Researcher: The starting design is an 86-residue minibinder: SEEEEEEEELAEAIIEAIEELTRIARRLGATVTVTFDEDDDDVTAIFTIISENMSGASRTIALILSILSALLLRALRELLRALRSQ

Its target is the cell division protein ZapA from Bacillaceae: MDQGSDKIKTVVTIYNQQYTVVGNERSEHVQEAATFINDKMKELKRSNPSLTGTQLAVLAALNISNDYIALKRANEKDED

Predicted complex (target, then binder):
Amino acid sequence: MDQGSDKIKTVVTIYNQQYTVVGNERSEHVQEAATFINDKMKELKRSNPSLTGTQLAVLAALNISNDYIALKRANEKDED
Amino acid sequence: SEEEEEEEELAEAIIEAIEELTRIARRLGATVTVTFDEDDDDVTAIFTIISENMSGASRTIALILSILSALLLRALRELLRALRSQ
């Protein structure tokens, strides 16, 4: 009785645009992830006020992806 | 024009980024699909954890990557609209 149970629809707002996340994660966790991304975008906009929404989204994705890569490398180093 | 070539290159880079983020999420144990609803001008990320043993950190990373993929899809749509208006 587990199939199809628990698709959770969470609507998040990131830099004045709404996105729908559908999946098996709690809405609280989805909102936390969205807040993290939104905060990064606010920082980038403050540093570069002329960025368009498109440029901001791309720059945020690059910055966050680089943070993940750096964190992953640090974890692998510790496990050695 | 040079401007159009640069925007097309950016669009291709965005597509590649979406594919890369989705691939990383799958390696972490999650499936990500992003779709655009033309009627509502809305982007939906479908995020599914496949692996029962996925750590909390990996789930958070994969969720962030799925939302970033949705952001990138909207950015791609806006870029392509701008190209059509030229």

How does the binder sit?

Modeller: Its second strand pairs with the target's strand at Thr20 and Val22. Its second helix lays Leu63, Ile64, Ile67, Leu68, Leu71 and Leu72 across a largely hydrophobic face, while its first helix reaches the target's Val58 and Tyr68. Every structure and binding outcome here is computed, not measured.

Researcher: Assess whether the binder mutations Phe47Leu, Thr60Ala and Leu71Ala damage binding.

Modeller: They do; predicted binding suffers. Leu47 keeps its backbone pairing but leaves the target's Glu25, and Ala60 cannot hydrogen-bond to His29. Position 71, which touched the target's Ile14, Tyr19, Met41 and Ala57, retains only Tyr19. Any of these losses could matter.

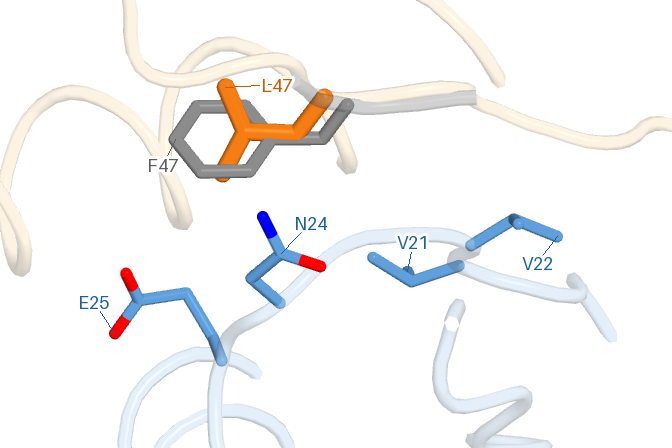
Phe47Leu near the target's Val22 and Glu25, with the old side chain gray, the new one orange and target residues blue. Here and below, any dashes link polar atoms that lie close in one sampled model; a bond that most other predictions lack is treated as absent in the text.

Researcher: Would Glu20Arg, Phe47Leu and Glu78Arg be a step backward?

Modeller: No, a predicted step forward, and this mutant becomes the working design. Glu20 had no stable partner, whereas Arg20 lies against the target's Ser65 and hydrogen-bonds to Asn66. Leu47 now meets the target's Lys7 and Val22, and strand pairing shifts. Arg78 makes no lasting contact. Arg20 is a plausible contributor, but nothing isolates it.

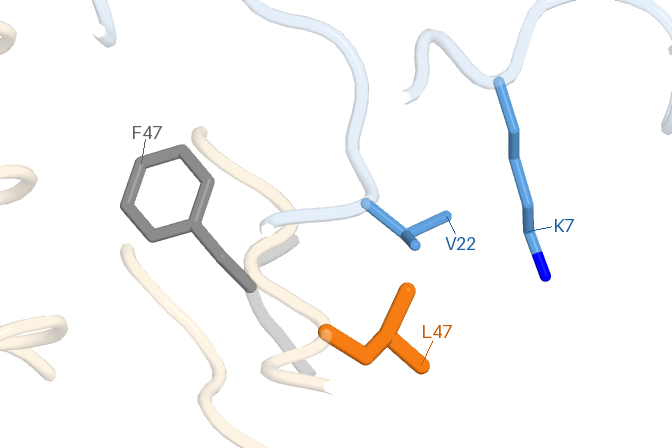
Phe47Leu by the target's Lys7 and Val22, with the old binder overlaid on the new pose.

Researcher: Gain, loss or no change from Leu47Trp and Ile49Asn?

Modeller: Essentially no predicted change, so the working design stays. Trp47 keeps the target's Val22 but loses Lys7, and position 49 only grazes the target either way. These strand positions seem fairly tolerant.

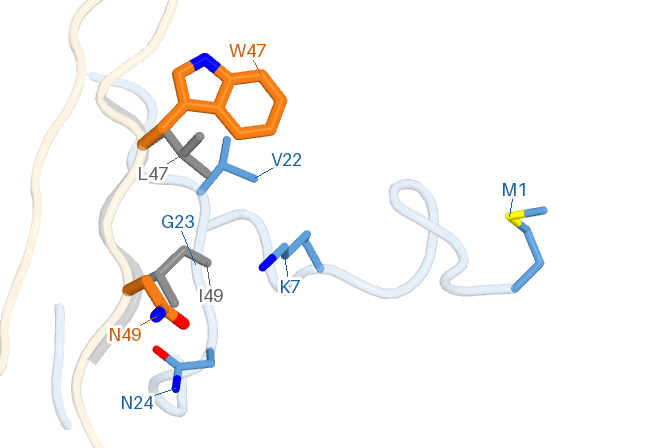
Leu47Trp and Ile49Asn near the target's Lys7, Val22 and Asn24.

Researcher: Do Leu63Glu, Leu65Ala and Leu72Ile damage binding?

Modeller: They do, severely: the prediction no longer settles on a reliable pose. Leu63 lay against the target's Glu25, His29, Val30 and Ala33, where glutamate would probably bury a charge near another acid. Leu72 covered the target's Ala57 and Val58, while Leu65 was peripheral.

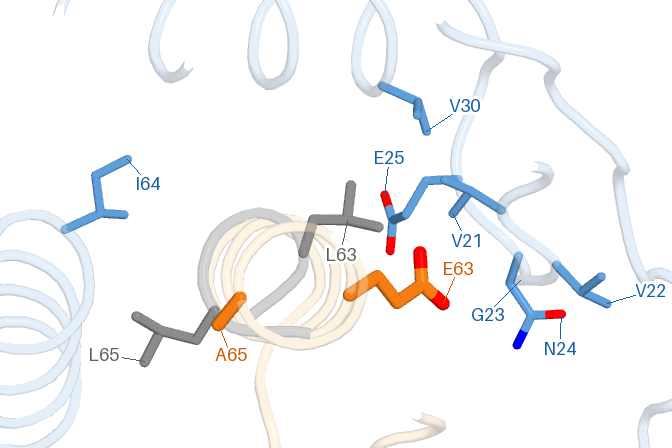
Leu63Glu and Leu65Ala, with the target's Glu25, Val30 and Ile64.

Researcher: Would Arg27Leu with Leu63Gly set the binder back?

Modeller: Yes, predicted binding worsens. Leu27 removes a like charge near the target's Lys72 but finds no partner. Gly63 gives up leucine's packing and just brushes the target's Ala33. Glycine also tends to destabilize helices, so it is the likelier cause.

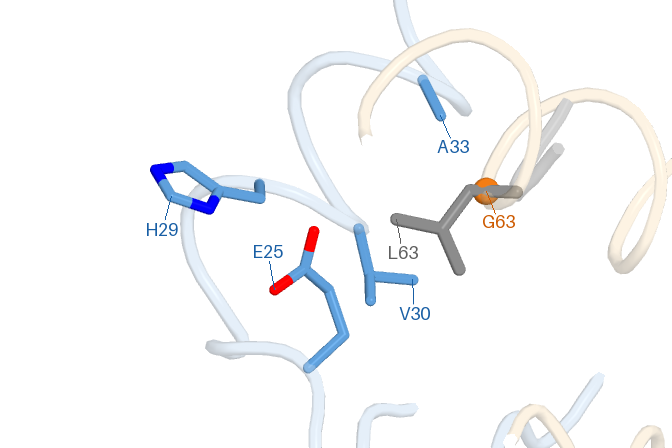
Leu63Gly beside the target's Glu25, His29, Val30 and Ala33.

Researcher: Gain, loss or no change from Arg20Ile, Glu52Gln and Leu68Phe?

Modeller: A large predicted loss. Ile20 forfeits the hydrogen bond to the target's Asn66, though Gln52 gains one to Glu25. Phe68 keeps leucine's contacts with the target's Ile37, Ala60, Ala61 and Ile64 and adds Ala57. Touching more need not mean fitting better, and the ring may crowd this site.

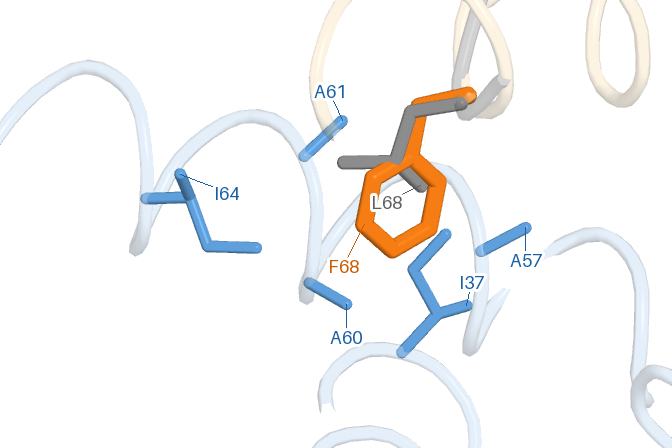
Leu68Phe among the target's Ile37, Ala57, Ala60, Ala61 and Ile64.

Researcher: Assess whether Leu68Val and Leu72Phe hurt binding.

Modeller: They do; predicted binding falls sharply. The shorter Val68 no longer reaches the target's Ala60 or Ile64, and Phe72 trades Ala57 for Ala61. The binder's Arg20 also loses its bond to Asn66, suggesting that reshaping this core disturbs the neighbouring helix.

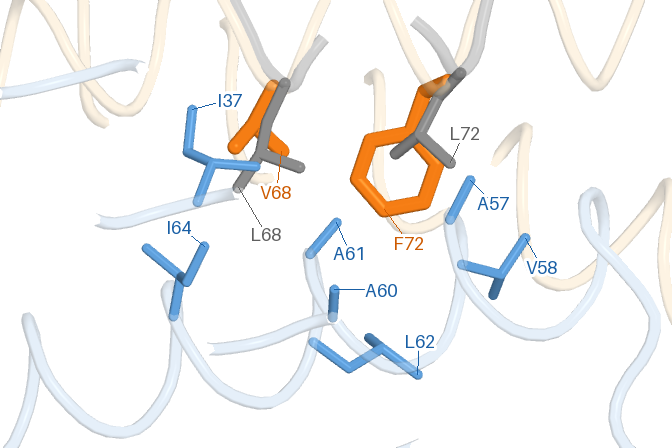
Leu68Val and Leu72Phe near the target's Ile37, Val58 and Ala61.

Researcher: Would Ile24Ala and Leu68Ser be a step backward?

Modeller: Yes, a long one, with no dependable pose predicted. Ile24 rested on the target's Tyr68, and Leu68 filled the patch around Ile37 and Ala61. Both replacements are smaller, and serine is polar, so hydrophobic burial presumably suffers.

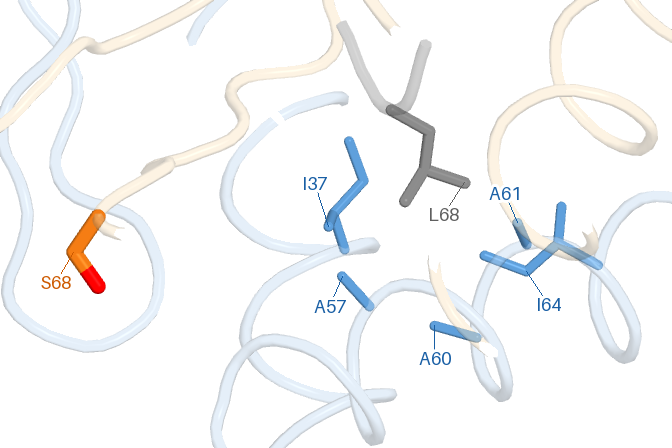
Leu68Ser, overlaid on the earlier design's pose, near the target's Ile37, Ala60 and Ala61.

Researcher: Gain, loss or no change from Leu28Phe and Ile67Gly?

Modeller: A heavy predicted loss, again without a trustworthy placement. Leu28 leaned on the target's Tyr68, and Ile67 bridged its strand and helix at Val21 and Ile37. Glycine would leave a hole there, though the bulkier Phe28 may share the blame.

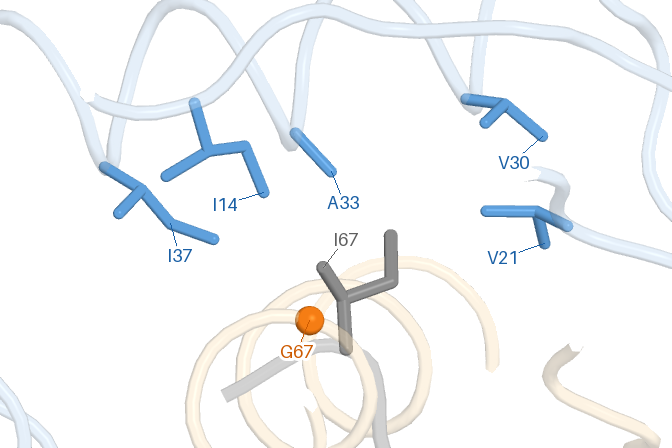
Ile67Gly with the target's Ile14, Val21 and Ile37.

Researcher: Is binding damaged by Arg20Trp and Leu28Ile?

Modeller: It is, and the predicted drop is large. Trp20 lies against the target's Ser65 and Ile69 but lacks arginine's hydrogen bond to Asn66. Ile28 slips off the target's Tyr68. Extra hydrophobic bulk apparently fails to make up for these losses.

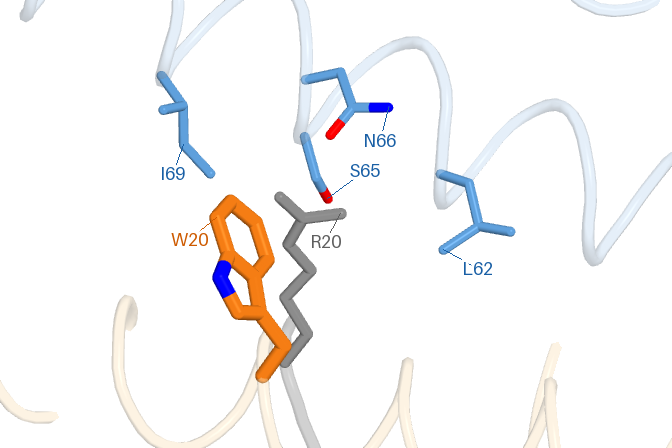
Arg20Trp beside the target's Ser65, Asn66 and Ile69.

Researcher: Would Thr60Arg and Leu71Val move the binder backward?

Modeller: No, forward in the prediction, and both join the working design. Arg60 keeps threonine's hydrogen bond to the target's His29, packs against it and adds a salt bridge to Glu32. Val71 preserves leucine's contacts with the target's Ile14 and Tyr19. The new charge pair is an attractive explanation, although the mutations come together.

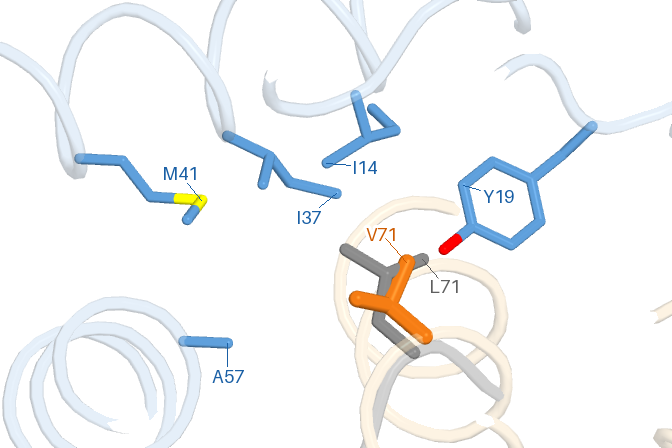
Leu71Val near the target's Ile14 and Tyr19.

Researcher: Gain, loss or no change from Leu21Glu, Leu47Asp and Arg74Leu?

Modeller: A steep predicted loss. Glu21 still meets the target's Ala61, but puts a charge against a nonpolar residue. Asp47 largely withdraws from the target's Lys7 and Val22, while Leu74 keeps Gln17 and Tyr19. The two acids may be poor substitutes for leucine packing.

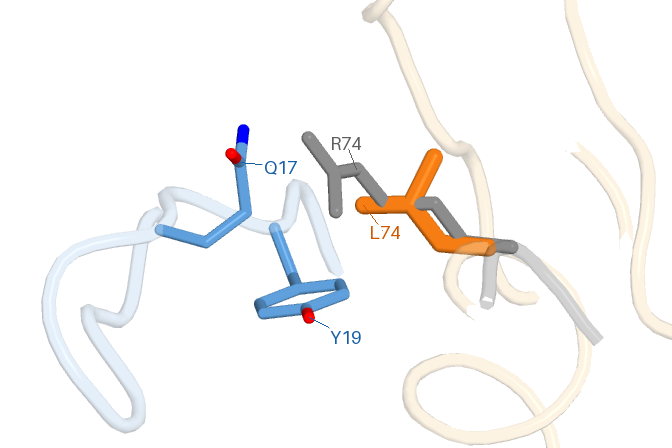
Arg74Leu beside the target's Gln17 and Tyr19.

Researcher: Assess whether Arg20Thr, Ile24Phe and Ile64Val weaken binding.

Modeller: They do; predicted binding declines. Thr20 loses arginine's hydrogen bonds to the target's Ser65 and Asn66, perhaps because it is too short. Phe24 adds the target's Ile69 to Ser65 and Tyr68, and Val64 keeps all its partners. The lost bonds are the most visible cost.

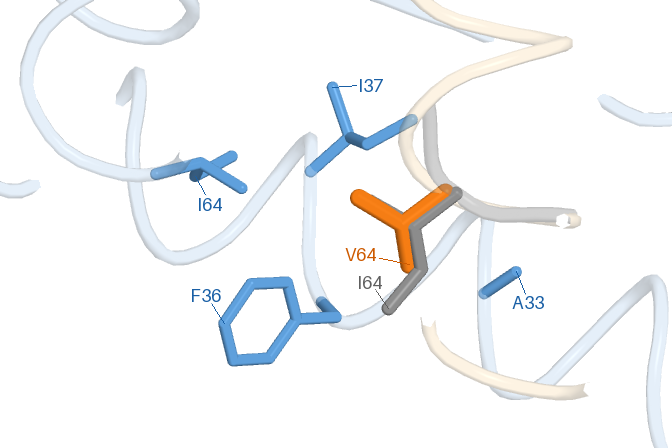
Ile64Val against the target's Ala33, Phe36, Ile37 and Ile64.

Researcher: Would Ile24Leu and Leu79Arg be a step backward?

Modeller: Yes, binding is predicted to worsen. Leu24 touches the target's Ser65 and Tyr68 just as isoleucine did, and position 79 stays off the interface. The contacts don't explain this result.

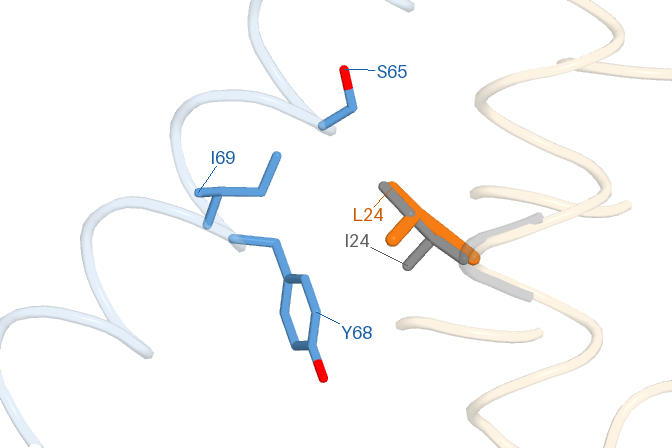
Ile24Leu near the target's Ser65, Tyr68 and Ile69.

Researcher: Gain, loss or no change from Ile61Leu, Leu68Phe and Leu72Phe?

Modeller: A major predicted loss. Leu61 stays on the target's Tyr68. Phe68 adds the target's Ala57 and Ile64, and Phe72 adds Ala61, yet the binder's Arg20 leaves Ser65. Two rings may be too bulky for this alanine-lined surface.

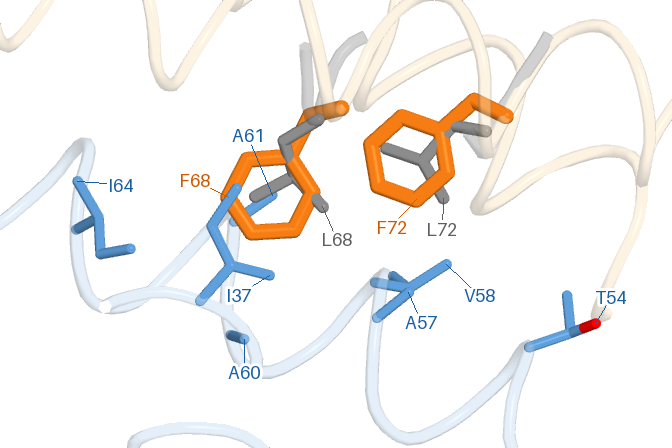
Leu68Phe and Leu72Phe around the target's Ile37, Ala57, Val58 and Ala61.

Researcher: Do Ile50His, Ile64Leu and Leu68Asp harm binding?

Modeller: They do, badly, leaving no credible predicted pose. Ile50 contacted the target's Asn24 and Glu25, and the binder's Ile64 sat against Ala33, Phe36 and Ile37. Asp68 is the chief suspect, since it puts a charge where leucine met the target's nonpolar Ile37, Ala60 and Ala61.

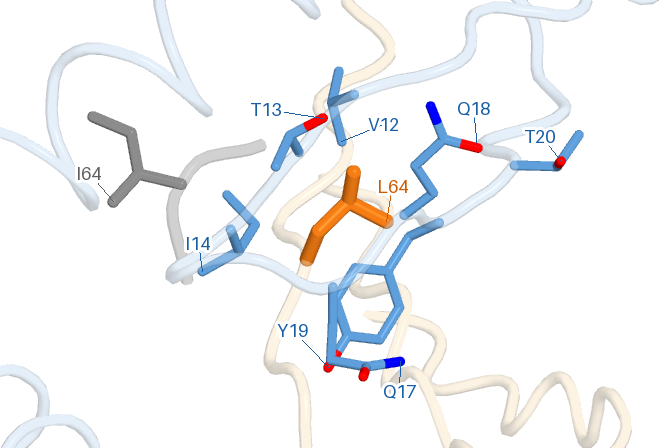
Ile64Leu, overlaid on the earlier design's pose, with the target's Ile14, Gln17 and Tyr19.

Researcher: Would Leu10Lys, Thr48Trp and Leu63Glu be a setback?

Modeller: Yes, a large one in the prediction. Lys10 leaves the target's Thr54, and Trp48 loses the backbone bond to Val22. Glu63 gives up the target's His29, Val30 and Ala33 and sits beside Glu25, where the like charges probably repel.

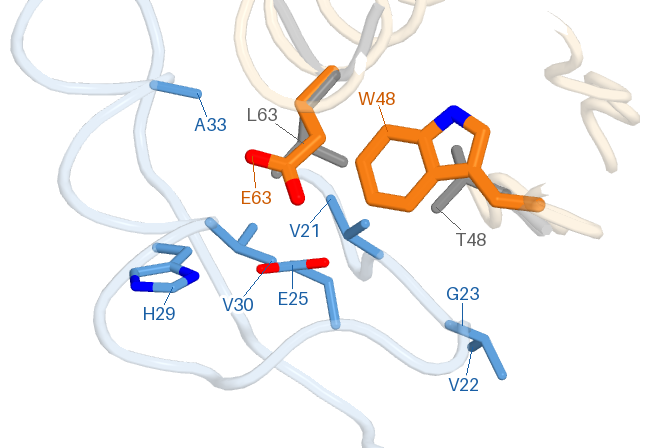
Leu63Glu and Thr48Trp near the target's Val22, Glu25 and Val30.

Researcher: Which design is best overall?

Modeller: The one carrying Glu20Arg, Phe47Leu, Thr60Arg, Leu71Val and Glu78Arg. It has a confidently modelled interface and far better predicted binding than the start: SEEEEEEEELAEAIIEAIERLTRIARRLGATVTVTFDEDDDDVTAILTIISENMSGASRRIALILSILSAVLLRALRRLLRALRSQ

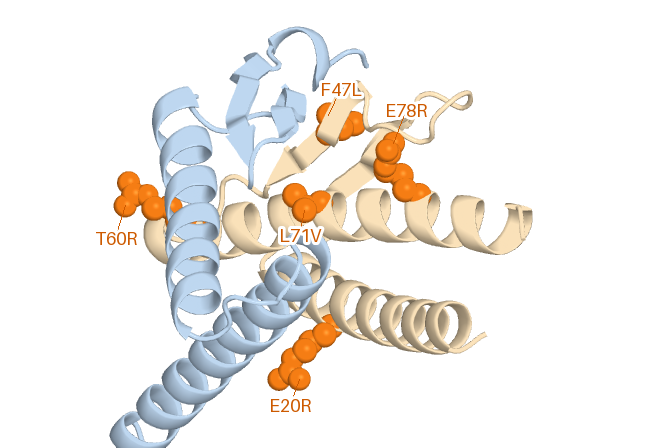
The final complex, with the target pale blue, the binder pale orange and side chains that differ from the start as orange spheres.

Researcher: What does this target want from a binder?

Modeller: The predictions favor a snug aliphatic core on the second helix: Leu63 at the target's Val30 and Ala33, Ile64 and Ile67 around Ile37, Leu68 at Ala60 and Ala61, Val71 at Tyr19, and Leu72 at Ala57 and Val58. The binder's Ile24 and Leu28 cover the target's Tyr68, while positions 46 and 48 pair backbones with its strand.

At the rim they favor long, positive side chains: Arg20 for the target's Ser65 and Asn66, and Arg59 and Arg60 for its Glu25 and Glu32. They disfavor acids at binder positions 21, 63 and 68, glycine at 63 and 67, and phenylalanine at 68 and 72. Every replacement of Leu68 accompanies a large predicted loss. Because all these mutations come in groups, each single-position preference remains an inference.